The target was the bacterial UPF0251 protein SAMN05660835_01433.

Target sequence: MRGRWRRRFIEYKPQIKCFKPCGVPFNELHVNVLLHDELEALRLADYEGLYQEECAQRMNISRTTFGRTIESARKKVTDCLLYGKALVIEEGGDTNESGNTNQ

Starting nanobody, numbered sequentially along the chain: DVQLVESGGGLVQPGGSLRLSCAASGFTIRDYILGWFRQAPGKEREFIGTIFENGLAAWYAVSEKGRFTISRDNSKNTLYLQMNSLRPEDTAVYYCARIGIKNYKFVPDYWGQGTLVTVSS

Structure prediction before any mutation:
Amino acid sequence: MRGRWRRRFIEYKPQIKCFKPCGVPFNELHVNVLLHDELEALRLADYEGLYQEECAQRMNISRTTFGRTIESARKKVTDCLLYGKALVIEEGGDTNESGNTNQ
Amino acid sequence: DVQLVESGGGLVQPGGSLRLSCAASGFTIRDYILGWFRQAPGKEREFIGTIFENGLAAWYAVSEKGRFTISRDNSKNTLYLQMNSLRPEDTAVYYCARIGIKNYKFVPDYWGQGTLVTVSS
Repeated sequence: MRGRWRRRFIEYKPQIKCFKPCGVPFNELHVNVLLHDELEALRLADYEGLYQEECAQRMNISRTTFGRTIESARKKVTDCLLYGKALVIEEGGDTNESGNTNQ
Repeated sequence: DVQLVESGGGLVQPGGSLRLSCAASGFTIRDYILGWFRQAPGKEREFIGTIFENGLAAWYAVSEKGRFTISRDNSKNTLYLQMNSLRPEDTAVYYCARIGIKNYKFVPDYWGQGTLVTVSS
């Protein structure tokens, strides 16, 4: 068995990490950072159509943690669509010992 | 250490072409957003264009009007700017930058020292 700590399970690895609106100048473009676990939550709940309890089980997290994760993910994506922001997919930094500068 | 070193600048006649290079060290360009900027004498540094990690999504400032092409070679860890149909107003110091995200905006976090392009008769 791997160590005493369990990590969130994330099955999908994106090939394209940045999505931007057409016609917004670079100097005016705002960015939402979608974490890899947030993308996985969207995939399981909104693309695969699984109920939250099964999504949480597949990700090896609590249902409460999944609920916060999917709520955050949905807001970030919707915000990009409503207000013309870029969406950038990044790892959450949960394995980064030097800290994450993108909070 | 993160370094970006631009090269390929010089004197060129109007209508000419140049290819600029930006050699990166201390990081793998495949994992980052990179961009080209320029600063004409007495003016603010202006965005030219950026290319995203996959090479499929390049974004150019409207003013360049299809004359400039950004590309990358991940095996050489190098970013390129092909400039065609050059005009005197393209005279500037050209900078390569690595682009990070801070406070919900794209923000250059490392710059090269620049390479001078002069377009003159």

All structures and binding changes were computed predictions, not measurements.

The first mutant changed F to L at position 52 and I to F at position 101, and the model suggested that this lowered affinity. In the starting binder, F52 in CDR2 lay against target C18 and K20, and I101 in CDR3 covered target strand residues V31, V33 and V88. The mutant could not be placed reliably, so a poorer fit at these hydrophobic contacts was only a possible cause. The starting design remained the parent sequence.

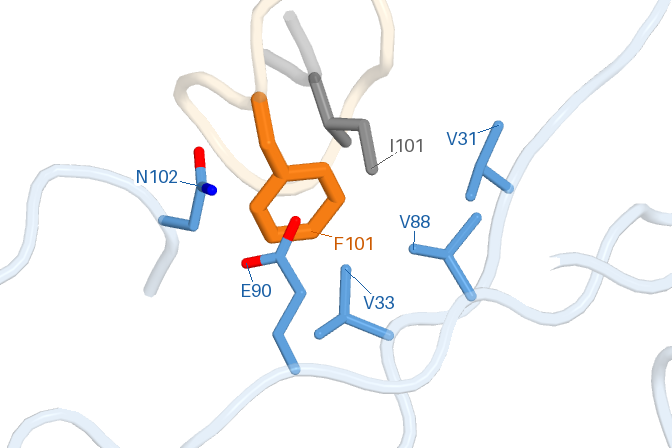
I to F at position 101, overlaid on the parent pose, with the old side chain gray, the new one orange and target residues, including V31, V33 and V88, blue. Here and below, any dashes link polar atoms that lie close in one sampled model; the text counts only contacts that most of the models share.

The next mutant combined Y to A at position 104, K to V at 105 and F to W at 106, with an unfavorable predicted effect on binding. In CDR3, Y104 and K105 had hydrogen-bonded to the target backbone at V31 and N27, while F106 sat among target F26, L29, V31, A86 and V88. Tryptophan may have been too large there, but no dependable structure emerged.

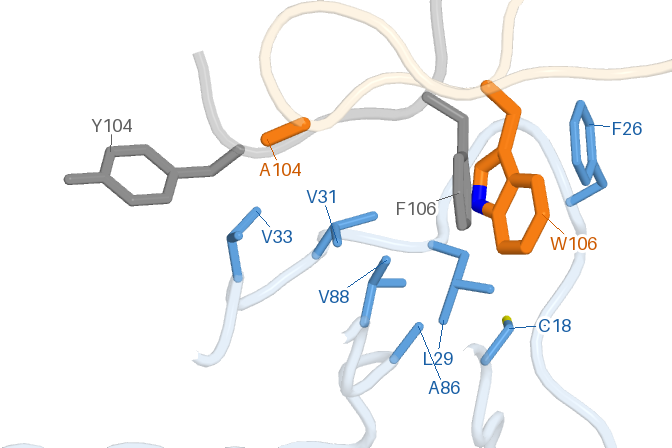
F to W at position 106 and Y to A at 104, near target F26, L29 and V31.

With D to S at position 31, I to Q at 33, A to N at 57 and Y to S at 104, the binder was predicted to be a tighter partner. A57 in CDR2 had made no steady contact, whereas N57 rested on target C18 and hydrogen-bonded to the backbone of K17 and C18, a role well suited to an amide. Nearby, binder E53 gained a salt bridge to target K17, though it also approached the like-charged E91, and binder N54 bonded to the target's Q15 backbone. Binder F52 and W59 lost some packing.

S104 kept the backbone bond to target V31, and the two CDR1 positions still made no steady contact. The CDR2 bonds probably explained the gain, although no edit was tested alone. This mutant became the parent sequence.

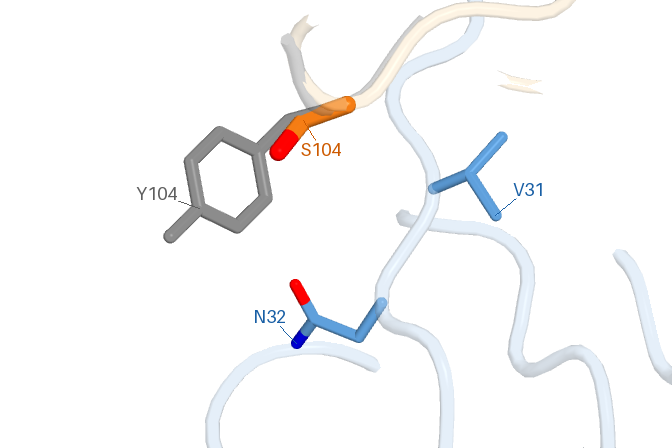
Y to S at position 104, beside target V31 and N32.

Changing F to Y at position 52, N to W at 57, I to F at 99 and K to I at 105 left modelled affinity far lower. Binder N57 and K105 had both bonded to the target backbone, F52 had touched target C18 and V88, and I99 had grazed target F26. Added bulk and lost hydrogen bonds were plausible causes, though the mutant's placement was uncertain.

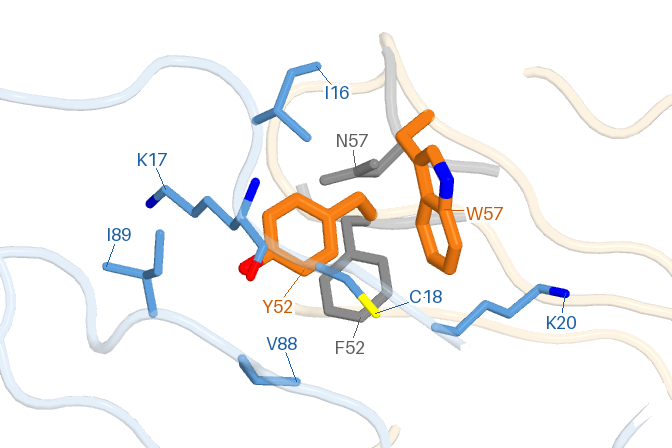
N to W at position 57 and F to Y at 52, overlaid on the parent pose near target K17, C18 and V88.

The computed effect of F to L at position 52 with S to E at 104 was strongly unfavorable. The edits removed an aromatic ring from target C18 and V88 and put a charge on the residue paired with target V31. No reliable pose showed which mattered, but both mutants carrying L52 had fallen behind.

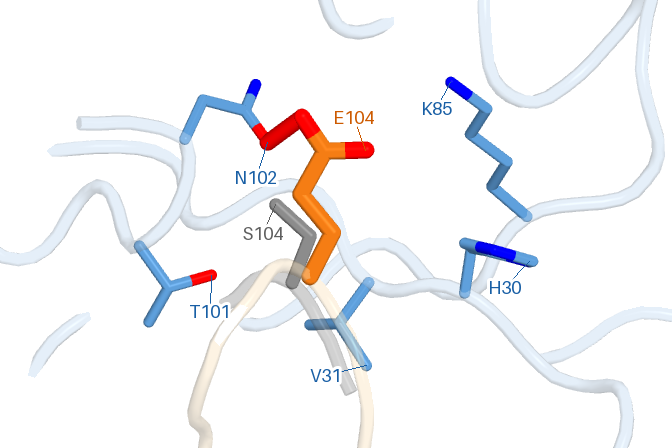
S to E at position 104, near target H30, V31 and K85.

A mutant with I to D at position 99, I to V at 101 and S to K at 104 was expected to be a much looser partner. Its contacts were unresolved. Judging from the parent, aspartate brought charge near the ring of target F26 and valine offered less surface to the target's valines, while lysine could in principle have kept the backbone bond.

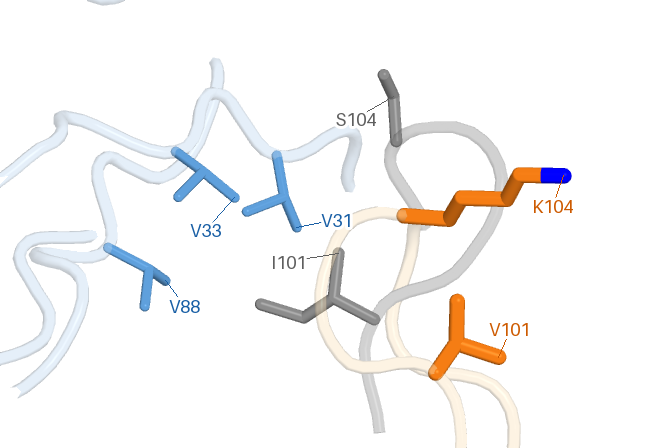
I to V at position 101 and S to K at 104, overlaid on the parent pose near target V31, V33 and V88.

For E to L at position 53, S to T at 104, K to R at 105 and F to W at 106, the model suggested a large drop in affinity. Leucine could not keep the salt bridge to target K17, and tryptophan may again have crowded the hydrophobic site around target L29 and V31. There was no trustworthy complex to confirm either idea.

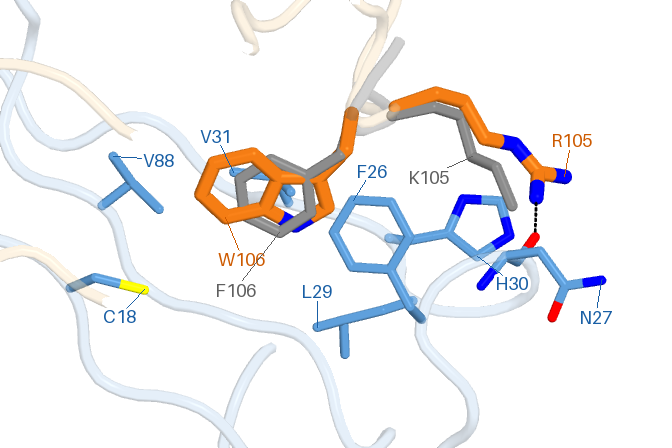
F to W at position 106 and K to R at 105, near target F26, N27, L29 and H30.

Pairing I to W at position 101 with K to T at 105 had a strongly unfavorable predicted effect. The binding geometry was unclear, but tryptophan may have been too bulky for the target's valine patch, and threonine too short to reach the backbone of target N27.

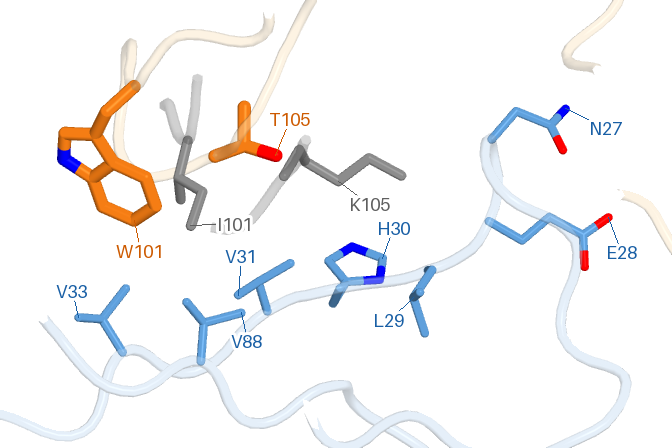
I to W at position 101 and K to T at 105, overlaid on the parent pose near target N27, H30, V31 and V33.

With W to Y at position 59, I to W at 101 and S to P at 104, the binder was modelled as a far looser partner. W59 in CDR2 had spanned target C18, K20, F26 and L29, and tyrosine offered a smaller ring. Proline, which lacks a backbone NH, might have disturbed the pairing with target V31, as might the bulk of binder W101. No settled pose distinguished these possibilities.

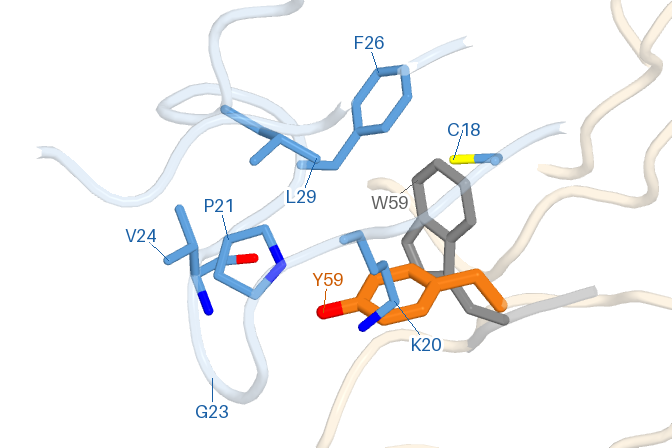
W to Y at position 59, overlaid on the parent pose near target C18, K20, F26 and L29.

Editing F to T at position 52, N to M at 57, W to D at 59 and I to L at 101 lowered predicted affinity. D59 formed a salt bridge with target K20, but T52 lost steady contact, M57 only brushed target C18, and L101 reached just V31 of the target's valines. The salt bridge to target K17 also disappeared. The new charge pair apparently could not repay these losses.

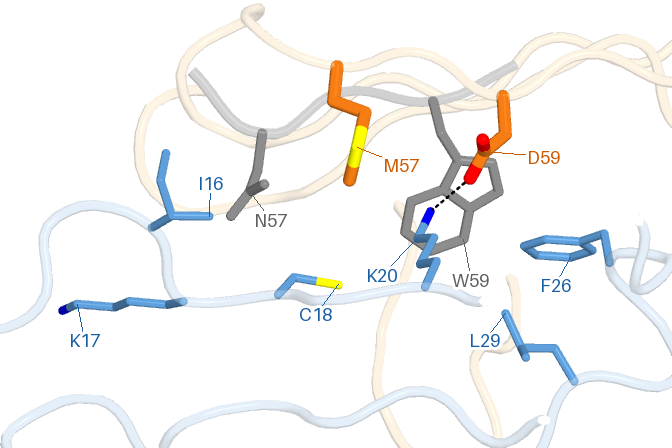
W to D at position 59 and N to M at 57, near target K17, C18 and K20.

The computed effect of N to D at position 54, W to L at 59, S to G at 104 and K to R at 105 was unfavorable. G104 and R105 preserved their predecessors' contacts, which pointed to CDR2 as the likelier cause. There, D54 lost the bond to target Q15, L59 no longer reached target C18 or L29, and binder E53 and N57 lost their bonds to target K17.

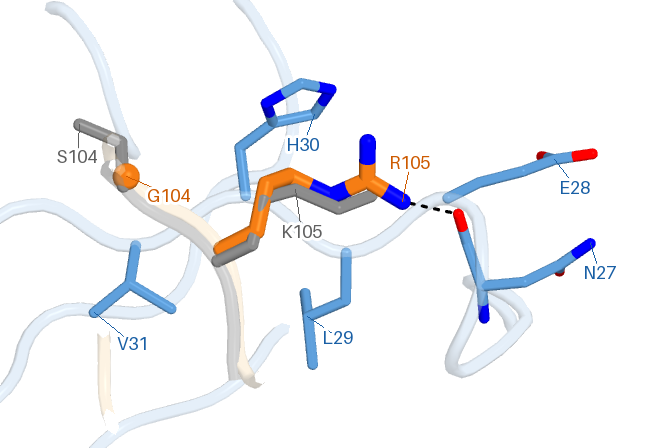
K to R at position 105 and S to G at 104, near target N27, H30 and V31.

A mutant with G to I at position 100 and K to R at 105 was predicted to be a tighter partner. Arginine, with its several hydrogen-bond donors, kept the bond to target N27 and added one to H30, which it had not done in the preceding mutant. I100 made no steady contact but might have stiffened CDR3, so neither edit could take sole credit. Both entered the parent sequence.

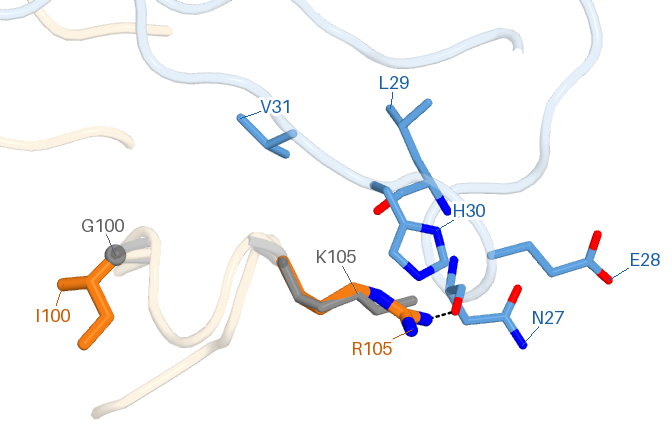
K to R at position 105 and G to I at 100, near target N27 and H30.

For E to D at position 53, L to I at 56 and A to K at 58, the model suggested higher affinity. D53 kept the salt bridge to target K17, I56 skimmed target Q15 and I16 as leucine had, and K58 made no steady contact. Binder W59 lost touch with target L29. The contacts did not explain the gain, and all three edits were carried forward.

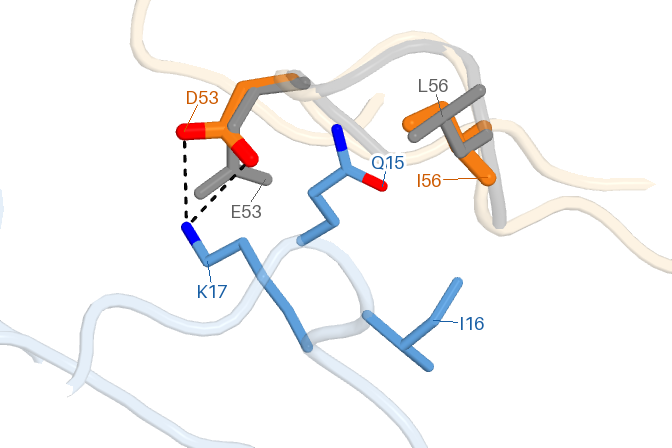
E to D at position 53 and L to I at 56, near target Q15, I16 and K17.

Together, F to V at position 52, I to L at 56, I to V at 99 and F to S at 106 had a strongly unfavorable predicted effect. The edits shrank side chains that had covered target C18, F26, L29, V31, A86 and V88. Lost hydrophobic packing was a likely cause, although the mutant had no convincing pose.

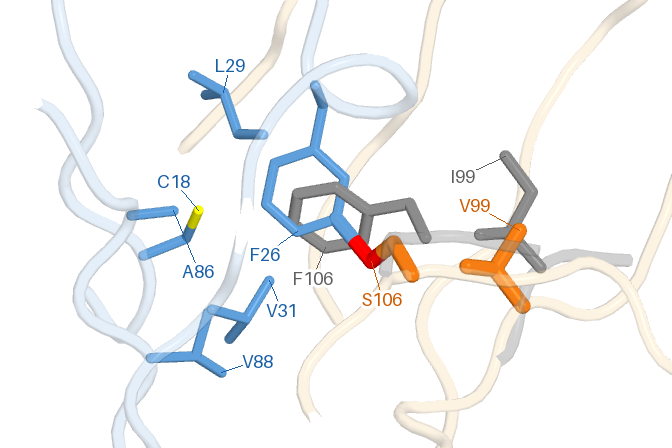
F to S at position 106 and I to V at 99, near target F26, L29, V31 and V88.

With N to E at position 57 and W to L at 59, the binder was expected to be a looser partner. E57 still bonded to the target backbone at K17 and C18, but neither new residue lay against C18. Binder F37, F52 and F106 also lost contact with target F26, V88 and A86, respectively, suggesting that hydrogen bonds alone were not enough.

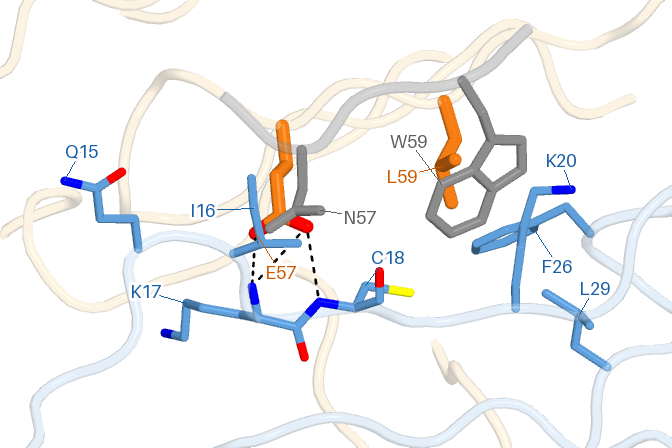
N to E at position 57 and W to L at 59, near target K17, C18 and K20.

Changing S to H at position 31 and W to E at 59 left modelled affinity far lower. H31 only grazed target T101 and N102, and E59 touched target K20 and F26 but not C18. The binder shifted and its N57 also let go of target C18, so the broad tryptophan ring may have helped seat CDR2.

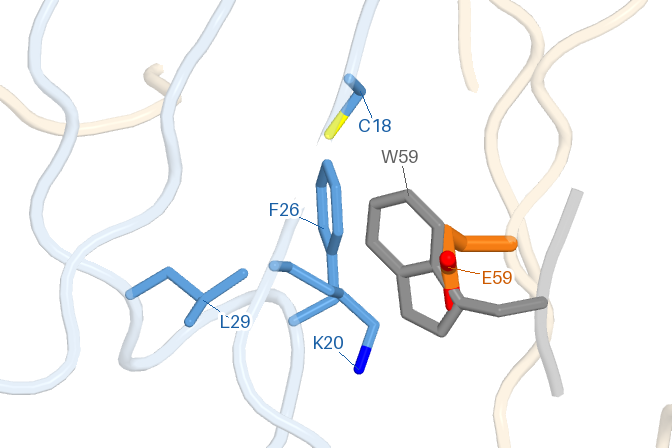
W to E at position 59, near target C18, K20 and F26.

The predicted effect of S to R at position 31, D to Y at 53, N to Q at 57 and I to T at 101 was strongly unfavorable. S31 had made no steady contact. The other edits removed the charge facing target K17, lengthened the amide bonded to the target backbone, and set a hydroxyl against the valine patch. Without a reliable structure, any could have contributed.

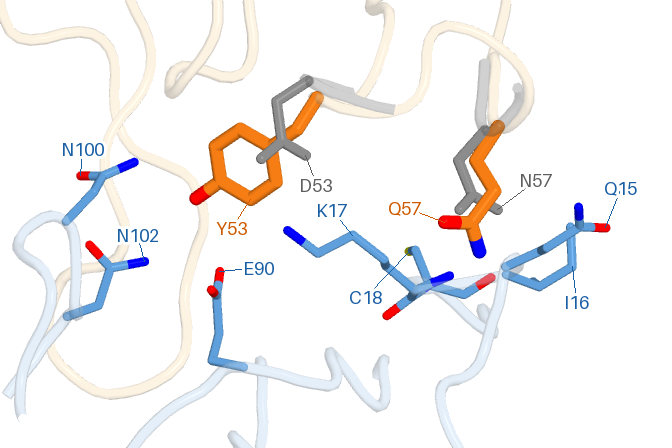
N to Q at position 57 and D to Y at 53, overlaid on the parent pose near target Q15, K17 and C18.

The best design was the mutant that added D53, I56 and K58 to the earlier retained edits. It was predicted to bind far better than the start, with moderate confidence in its interface.

Final sequence: DVQLVESGGGLVQPGGSLRLSCAASGFTIRSYQLGWFRQAPGKEREFIGTIFDNGINKWYAVSEKGRFTISRDNSKNTLYLQMNSLRPEDTAVYYCARIIIKNSRFVPDYWGQGTLVTVSS

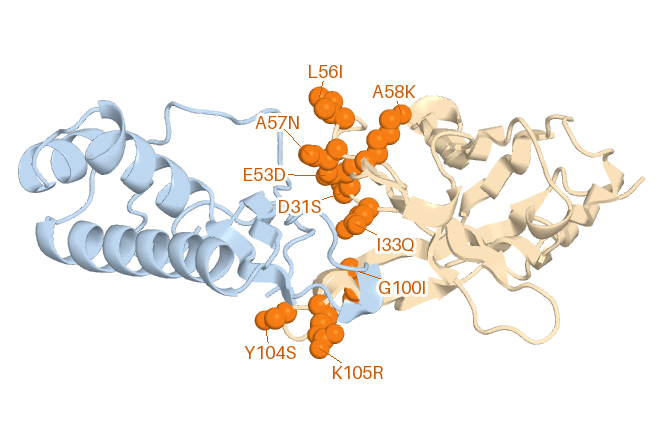
The final complex, with the target pale blue, the binder pale orange and side chains that differ from the start as orange spheres.

Overall, the predictions favored a hydrophobic center. Binder F37, F47 and I99 met target F26, I101 and F106 covered the strand surface around target V31 and V88, and aromatic F52 and W59 lay on target C18. Around this center they favored polar partners: an acid at position 53 for target K17, asparagines at 54 and 57 for the target's loop backbone, and R105, alongside I100, for target N27 and H30. Position 104 bonded through its backbone, which tyrosine, serine and glycine all allowed.

The predictions disfavored every mutant that replaced binder F52, W59, I99, I101 or F106, even with a similar side chain. Because edits always came in groups, this argued for preserving the center as a whole and refining its edges.